Mutating a nanobody against a DUF465 protein

The target is a DUF465 domain-containing protein from Bergeyella porcorum, or possibly one domain of it. The site is largely helical, with hydrophobic residues such as Leu42, Phe55 and Ile59 among polar ones such as Glu31 and Gln38. All structures and binding outcomes here come from computer prediction rather than measurement.

Target sequence: MCDINTKFRLHQDKINTLRAHYPRFERIYTEYEMMEQQFSLLENSDETLALPDDFINAIALQISYLEDEIEDWLLEERD

Starting nanobody: QVQLQESGGGLVQAGSSLRLACAATGSLSSFDFLGWYRQAPGKQRGMVAIITSSGFTIYADSVKGRFTISRDNAKNTVYLQMNSLKPEDTATYYCHAAEIVEFFGSPYIRQYWGQGTQVTVSS

A model of the two together, with the target as the first chain:
């Protein structure tokens, strides 16, 4: 029931190529997808139980670091 | 109903190490996030460390390089190894677990807190 991740939608061909050829990139991208999916569920959750602010902020910050790393890979001259 | 129980706190000198343990009455493998938080008198509770279901770890800047979170799913226990303790680390330390549960297509968060264990670091 998770939304399709649209941040890198226009880069999917290059992402698929990087994932196939670079095990380090595959690990980074897999972790990003998992955390982004978990974060989406957190944001859409029922407000029955309050979560600590530091918890939410720490997850969001880590996702931002992974996105920055993926962007660096996408900007590199790789074939 | 999951219950969390911390242990391993105490009074130690600055520079010492302590290892906190948090035992659960259920399986830890079902939790998406496990973590440690601390609260000193007159302060708000703050995050110390989080470990995700994939094993990724996140630390507050004030403890990076000194504290290590880990878990042992076979023992249903999460640990916090605290090295190079400082008086500023004095606080009640709480174990936290959170699970994302989908119910009729809607996500819910179930979370649990331990009762806390006191860590006191004297100069």
């Amino acid at each position: 029931m998770c939304d399709i991740n649209t941040k890198f939608r226009l880069h999917q061909d290059k992402i698929n190529t990087l994932r196939a050829h670079y095990p380090r990139f595959e690990r980074i991208y897999t972790e990003y997808e998992m955390m982004e999916q978990q974060f989406s569920l957190l944001e859409n959750s029922d407000e029955t139980l309050a979560l600590p602010d530091d918890f939410i902020n720490a997850i969001a910050l880590q996702i931002s670091y992974l996105e920055d790393e993926i962007e660096d890979w996408l900007l590199e001259e790789r074939d | 109903q999951v219950q969390l129980q911390e242990s391993g706190g105490g009074l130690v000198q600055a520079g010492s190490s302590l290892r906190l343990a948090c035992a659960a009455t259920g399986s830890l493998s079902s939790f998406d996030f496990l973590g440690w938080y601390r609260q000193a008198p007159g302060k708000q509770r703050g995050m110390v460390a989080i470990i995700t279901s994939s094993g990724f770890t996140i630390y507050a800047d004030s403890v990076k390089g000194r504290f290590t979170i880990s878990r042992d799913n076979a023992k249903n226990t999460v640990y916090l190894q605290m090295n190079s303790l400082k008086p500023e680390d004095t606080a009640t330390y709480y174990c936290h677990a959170a699970e994302i549960v989908e119910f009729f297509g809607s996500p819910y968060i179930r979370q649990y807190w331990g009762q806390g264990t006191q860590v006191t670091v004297s100069s």

Residues are numbered sequentially along each chain, not by an antibody scheme. Every mutation is in the binder, and each mutant is built on and compared with the best design so far.

Which way does affinity shift with threonine in place of Ile109 and asparagine in place of Gln111? Downward, by prediction. In CDR3, Ile109 lies against the target's Leu42, Ser45 and Leu51, and Gln111 hydrogen-bonds to the backbone of its Ala50. The mutant has no reliable pose, so lost hydrophobic surface and shorter reach are only possible causes.

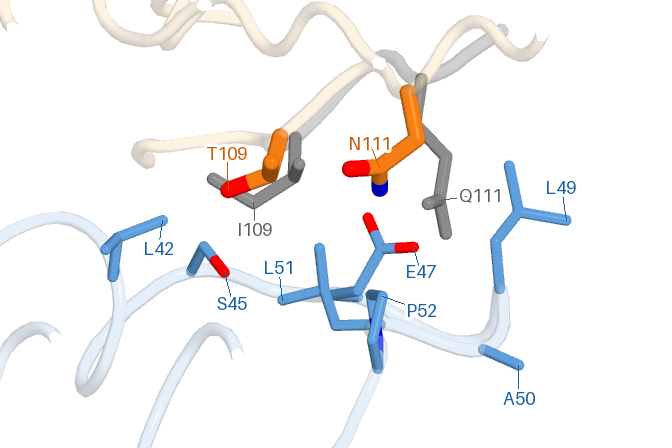
Positions 109 and 111 mutated to threonine and asparagine near target Leu42, Ala50 and Leu51, with old side chains gray, new ones orange and target residues blue. Here and below, any dashes link polar atoms that lie close in one sampled model; the text follows the consensus of the predictions, so the two can differ.

Does tryptophan in place of Phe56, with lysine in place of Gln111, improve binding? No, predicted binding worsens. Phe56 in CDR2 rests on the target's Glu31 and Gln62, but the mutant cannot be placed with confidence. Both weaker mutants replace Gln111, which hints that its hydrogen bond matters.

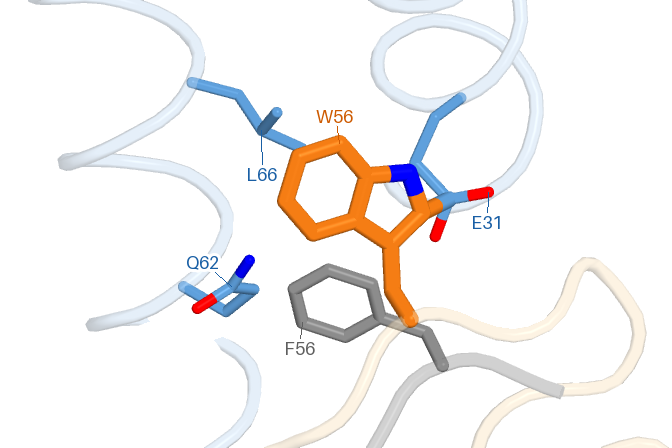
Tryptophan replacing Phe56 near target Glu31 and Gln62.

How does valine in place of both Asp32 and Ala98 alter the interaction? It is greatly enhanced in the prediction. In CDR1, Asp32 only grazes the target's Gln38, whereas valine settles against it. In CDR3, Ala98 has no stable partner, whereas valine reaches the target's Phe55. Binder Ile50 also gains target Ile59, although a few other contacts lapse. Added nonpolar packing probably explains the gain, which belongs to the pair. This becomes the best design so far.

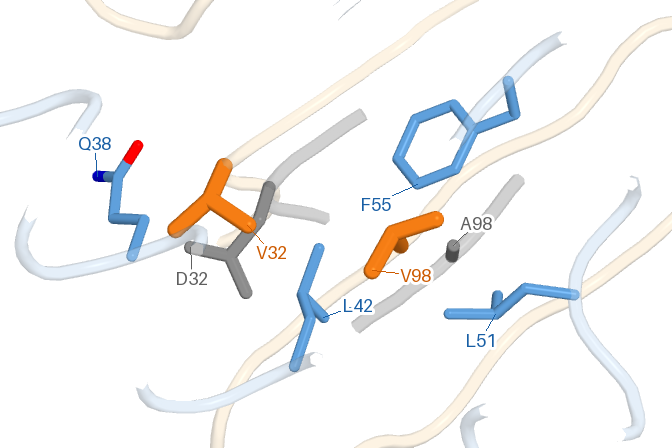
Valines replacing Asp32 and Ala98 near target Gln38 and Phe55.

What would you anticipate from leucine in place of both Phe33 and Ile50? A steep predicted decline. Phe33 in CDR1 spans the target's Gln38, Leu42, Phe55 and Ile59, and Ile50 in CDR2 shares the last two. No dependable pose emerges, suggesting that this patch needs particular shapes as well as hydrophobicity.

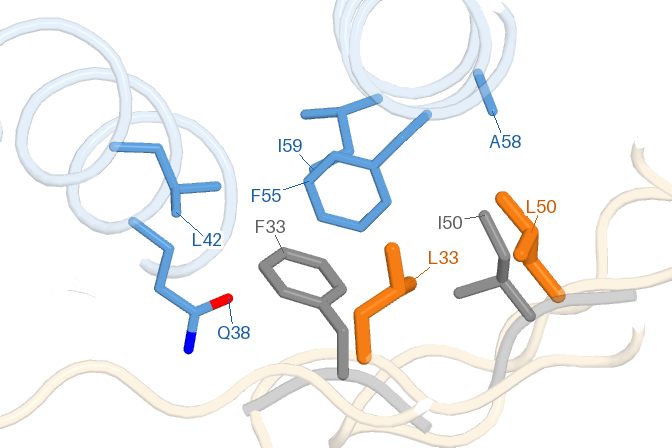
Leucines replacing Phe33 and Ile50 near target Phe55 and Ile59.

Is the mutant with leucine in place of both Ile58 and Pro107 a stronger binder? No, it is predicted to be weaker. Leu58 in CDR2 keeps the target's Gln62 and adds its Ala58, while Leu107 in CDR3 touches its Leu41 as proline does. Binder Phe56 loses target Met35, but these small shifts do not clearly explain the drop.

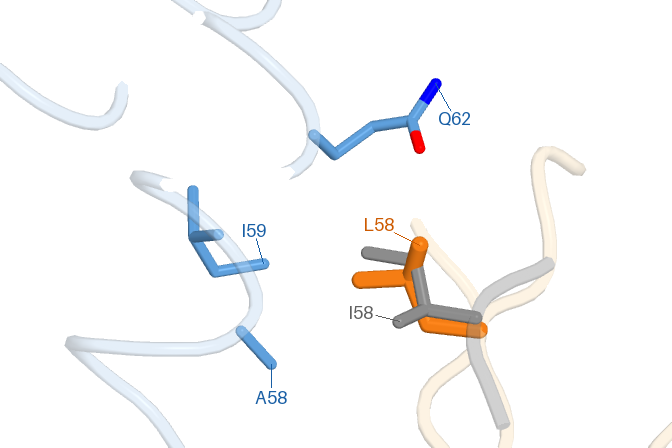
Leucine replacing Ile58 near target Ala58 and Gln62.

What would you expect from tyrosine in place of Phe56 and valine in place of Ile109? Expect roughly unchanged binding. Tyrosine keeps the ring's contacts with the target's Glu31, Met35 and Gln62 and adds a hydrogen bond to Gln62. Valine keeps the target's Leu42, Ser45 and Glu47 and adds Leu51. The extra contacts bring no evident benefit, and neither mutation is kept.

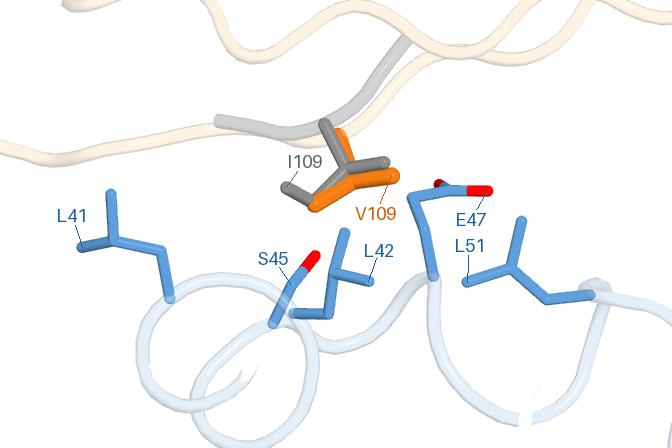
Valine replacing Ile109 near target Leu42, Ser45, Glu47 and Leu51.

In which direction do aspartate in place of Ile50 and leucine in place of Phe56 move affinity? Predicted affinity drops. Leu56 retains phenylalanine's partners, but Asp50 loses the target's Ile59 while staying against its Phe55. A charge on this hydrophobic patch is the likelier culprit, since burying it means shedding water.

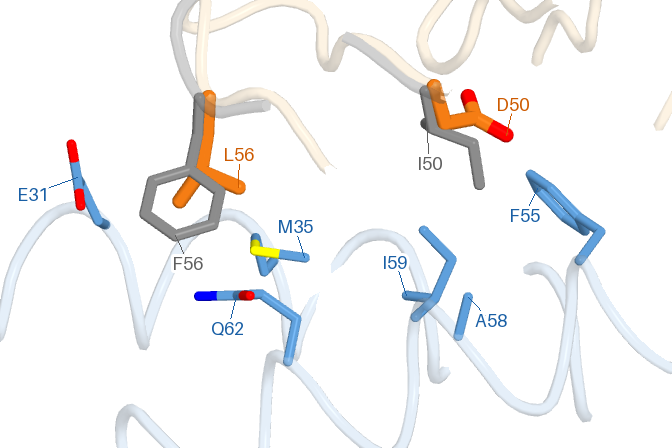
Aspartate replacing Ile50 and leucine replacing Phe56 near target Glu31, Phe55 and Ile59.

Does binding improve with asparagine in place of Phe56 and methionine in place of His96? No, it is computed to be worse. Asn56 hydrogen-bonds to the target's Glu31 but gives up its Met35 and Gln62. At the base of CDR3, methionine trades histidine's contact with target Pro52 for one with Phe55. Either change could be responsible.

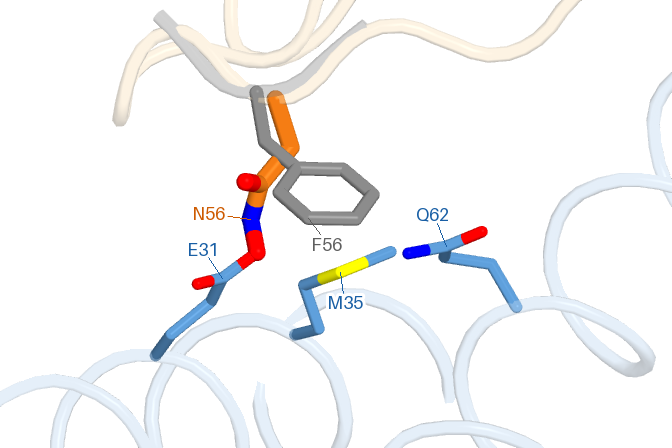
Asparagine replacing Phe56 near target Glu31, Met35 and Gln62.

What do glycine in place of Phe56 and valine in place of Ile109 do to the interaction? They enhance it in the model. Glycine barely brushes the target's Glu31, and Val109 keeps target Leu42 and Ser45 but loses Glu47. Binder Ser54 loses its hydrogen bond to Glu31, yet binder Thr52 gains target Met35 and Ile58 gains target Ala58 and Ile59. Val109 with Tyr56 is neutral, so glycine appears to make the difference, perhaps by letting its CDR2 neighbors settle closer. Both mutations join the best design so far.

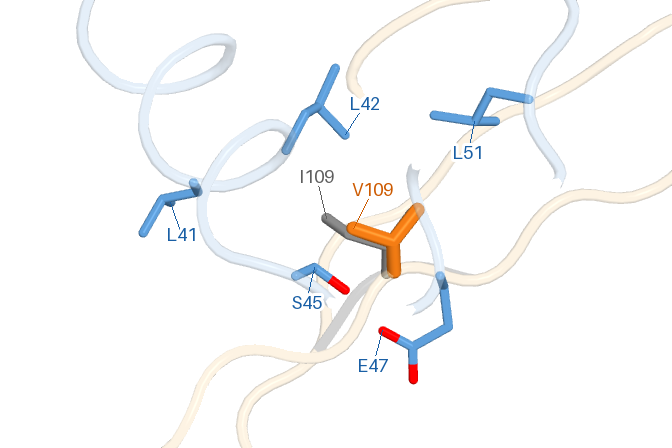
Valine replacing Ile109 near target Leu42 and Ser45.

If you tried tyrosine in place of Ser54 and methionine in place of Val98, what would follow? A large decline in predicted binding. Tyrosine touches the target's Met34, as serine does. Methionine extends beyond the target's Phe55 to Leu42 and Leu51, while binder Ile50 loses target Ile59. The larger side chains may crowd the interface despite reaching more partners.

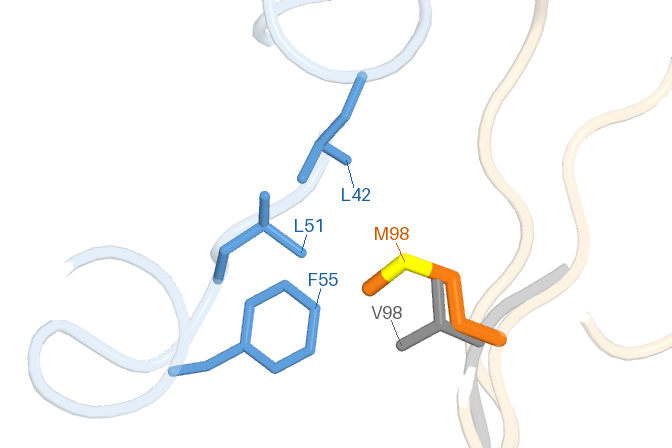
Methionine replacing Val98 near target Leu42, Leu51 and Phe55.

Does proline in place of Thr52, with asparagine in place of Gly56, make a stronger binder? No, the prediction is about equivalent. Proline keeps threonine's contact with the target's Met35, and asparagine adds a hydrogen bond to its Glu31, but binder Ile58 loses target Ile59. These effects may cancel, and the mutant is set aside.

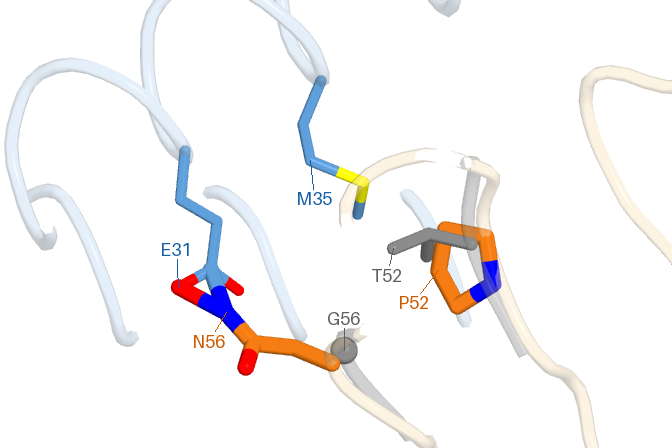
Proline replacing Thr52 and asparagine replacing Gly56 near target Glu31 and Met35.

What should happen with isoleucine in place of Phe33 and leucine in place of Val98? Expect much weaker binding. Both original residues lie against the target's Phe55, and the mutant finds no convincing pose. Isoleucine may cover too little of the ring's footprint, or leucine may be too long.

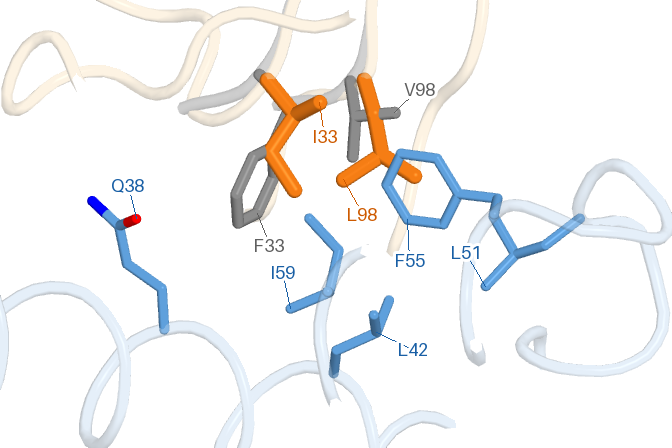
Isoleucine replacing Phe33 and leucine replacing Val98 near target Leu42 and Phe55.

Where does affinity go with methionine in place of Phe33 and leucine in place of Thr52? Sharply downward, as computed. Met33 keeps the target's Leu42, Phe55 and Ile59 but loses Gln38. Leu52 still touches target Met35, and binder Ser54 regains its hydrogen bond to Glu31. A flexible chain seems a poor substitute for the flat ring, though Leu52 may contribute.

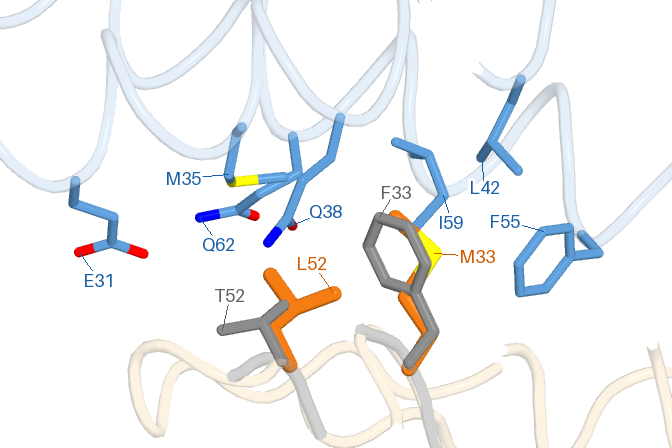
Methionine replacing Phe33 and leucine replacing Thr52 near target Met35, Gln38 and Phe55.

Do glutamate in place of Phe33 and aspartate in place of Ser53 improve binding? No, predicted binding is far worse. Phe33 covers the hydrophobic patch and Ser53 in CDR2 hydrogen-bonds to the target's Gln38, but the mutant has no trustworthy pose. Besides removing the ring, it brings negative charges to an already acidic target, which probably hurts.

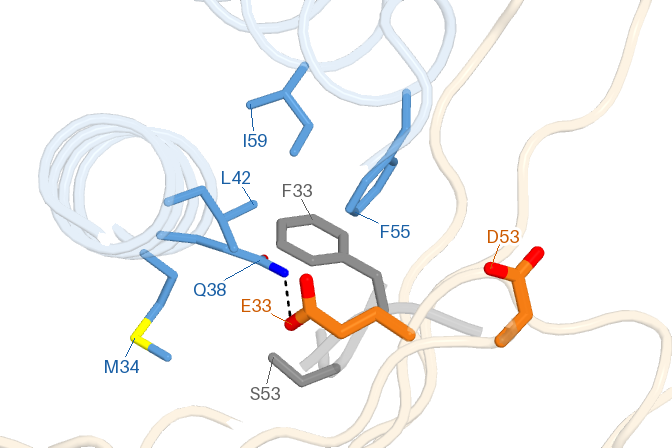
Glutamate replacing Phe33 and aspartate replacing Ser53 near target Gln38 and Phe55.

How is the interaction affected by aspartate in place of Ile50 and isoleucine in place of Val109? It is greatly diminished in the prediction, with no secure pose. Ile50 contacts the target's Phe55 and Ile59, and Val109 its Leu42 and Ser45. Isoleucine at 109 is tolerated in earlier designs, so suspicion again falls on the aspartate.

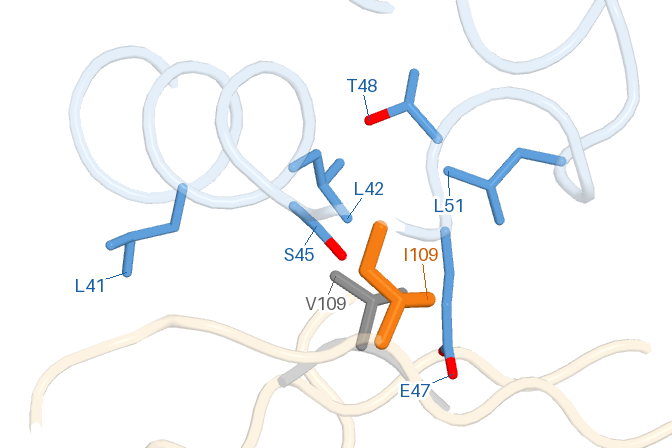
Isoleucine replacing Val109 near target Leu42, Ser45 and Glu47.

What outcome would you anticipate from threonine in place of Ser54 and valine in place of Glu102? A predicted improvement. Threonine keeps serine's contact with the target's Met34 and hydrogen-bonds to its Glu31. In CDR3, Glu102 has no consistent partner, whereas valine meets the target's Leu41. Binder Pro107 regains target Asn44 and Ser45, though some contacts disappear, including binder Ser53's hydrogen bond to target Gln38. The new packing, the new bond and the loss of a negative charge could each help. Both mutations are kept.

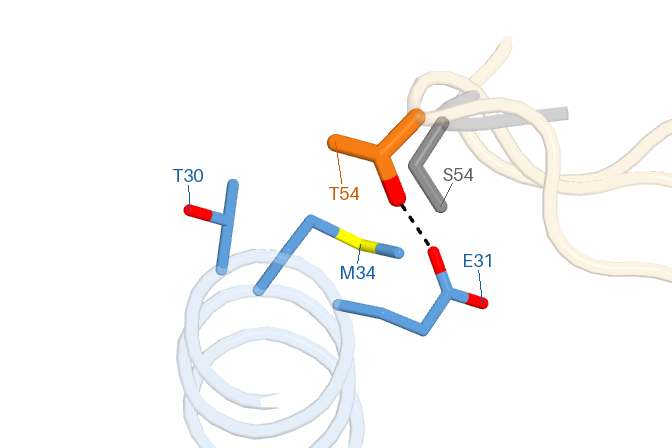
Threonine replacing Ser54 near target Glu31 and Met34.

This mutant is the best design overall. It carries Val32, Thr54, Gly56, Val98, Val102 and Val109, and is predicted to bind far better than the starting nanobody, with a confidently modelled interface.

Final sequence: QVQLQESGGGLVQAGSSLRLACAATGSLSSFVFLGWYRQAPGKQRGMVAIITSTGGTIYADSVKGRFTISRDNAKNTVYLQMNSLKPEDTATYYCHAVEIVVFFGSPYVRQYWGQGTQVTVSS

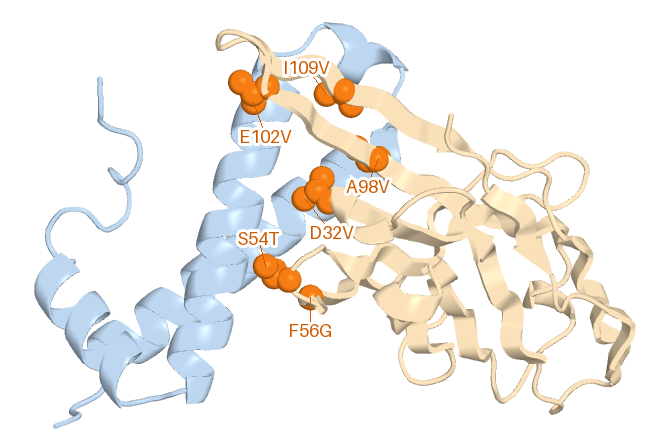
The final complex, with the target pale blue, the binder pale orange and side chains that differ from the start as orange spheres.

What does this target want from a binder? The predictions favor an aromatic ring at binder position 33 and isoleucine at 50 over the target's Phe55, with compact valines at 32 and 98 against its Gln38 and Phe55. Hydrophobic Ile100, Val102, Pro107 and Val109 cover the stretch around target Leu41 and Leu42. Threonines at 52 and 54 supply hydrogen bonds to target Glu31, with glycine favored at 56. Gln111 bonds to the backbone of target Ala50, while framework Tyr37 and Trp113 rest on target Pro52 and Met47 meets target Asp54.

The predictions argue against replacing Phe33 or Gln111, putting an acidic residue on the hydrophobic patch, or lengthening the side chain at 98. Because the mutations come in pairs, these single-position preferences remain inferences, and extra contacts alone do not guarantee better predicted binding.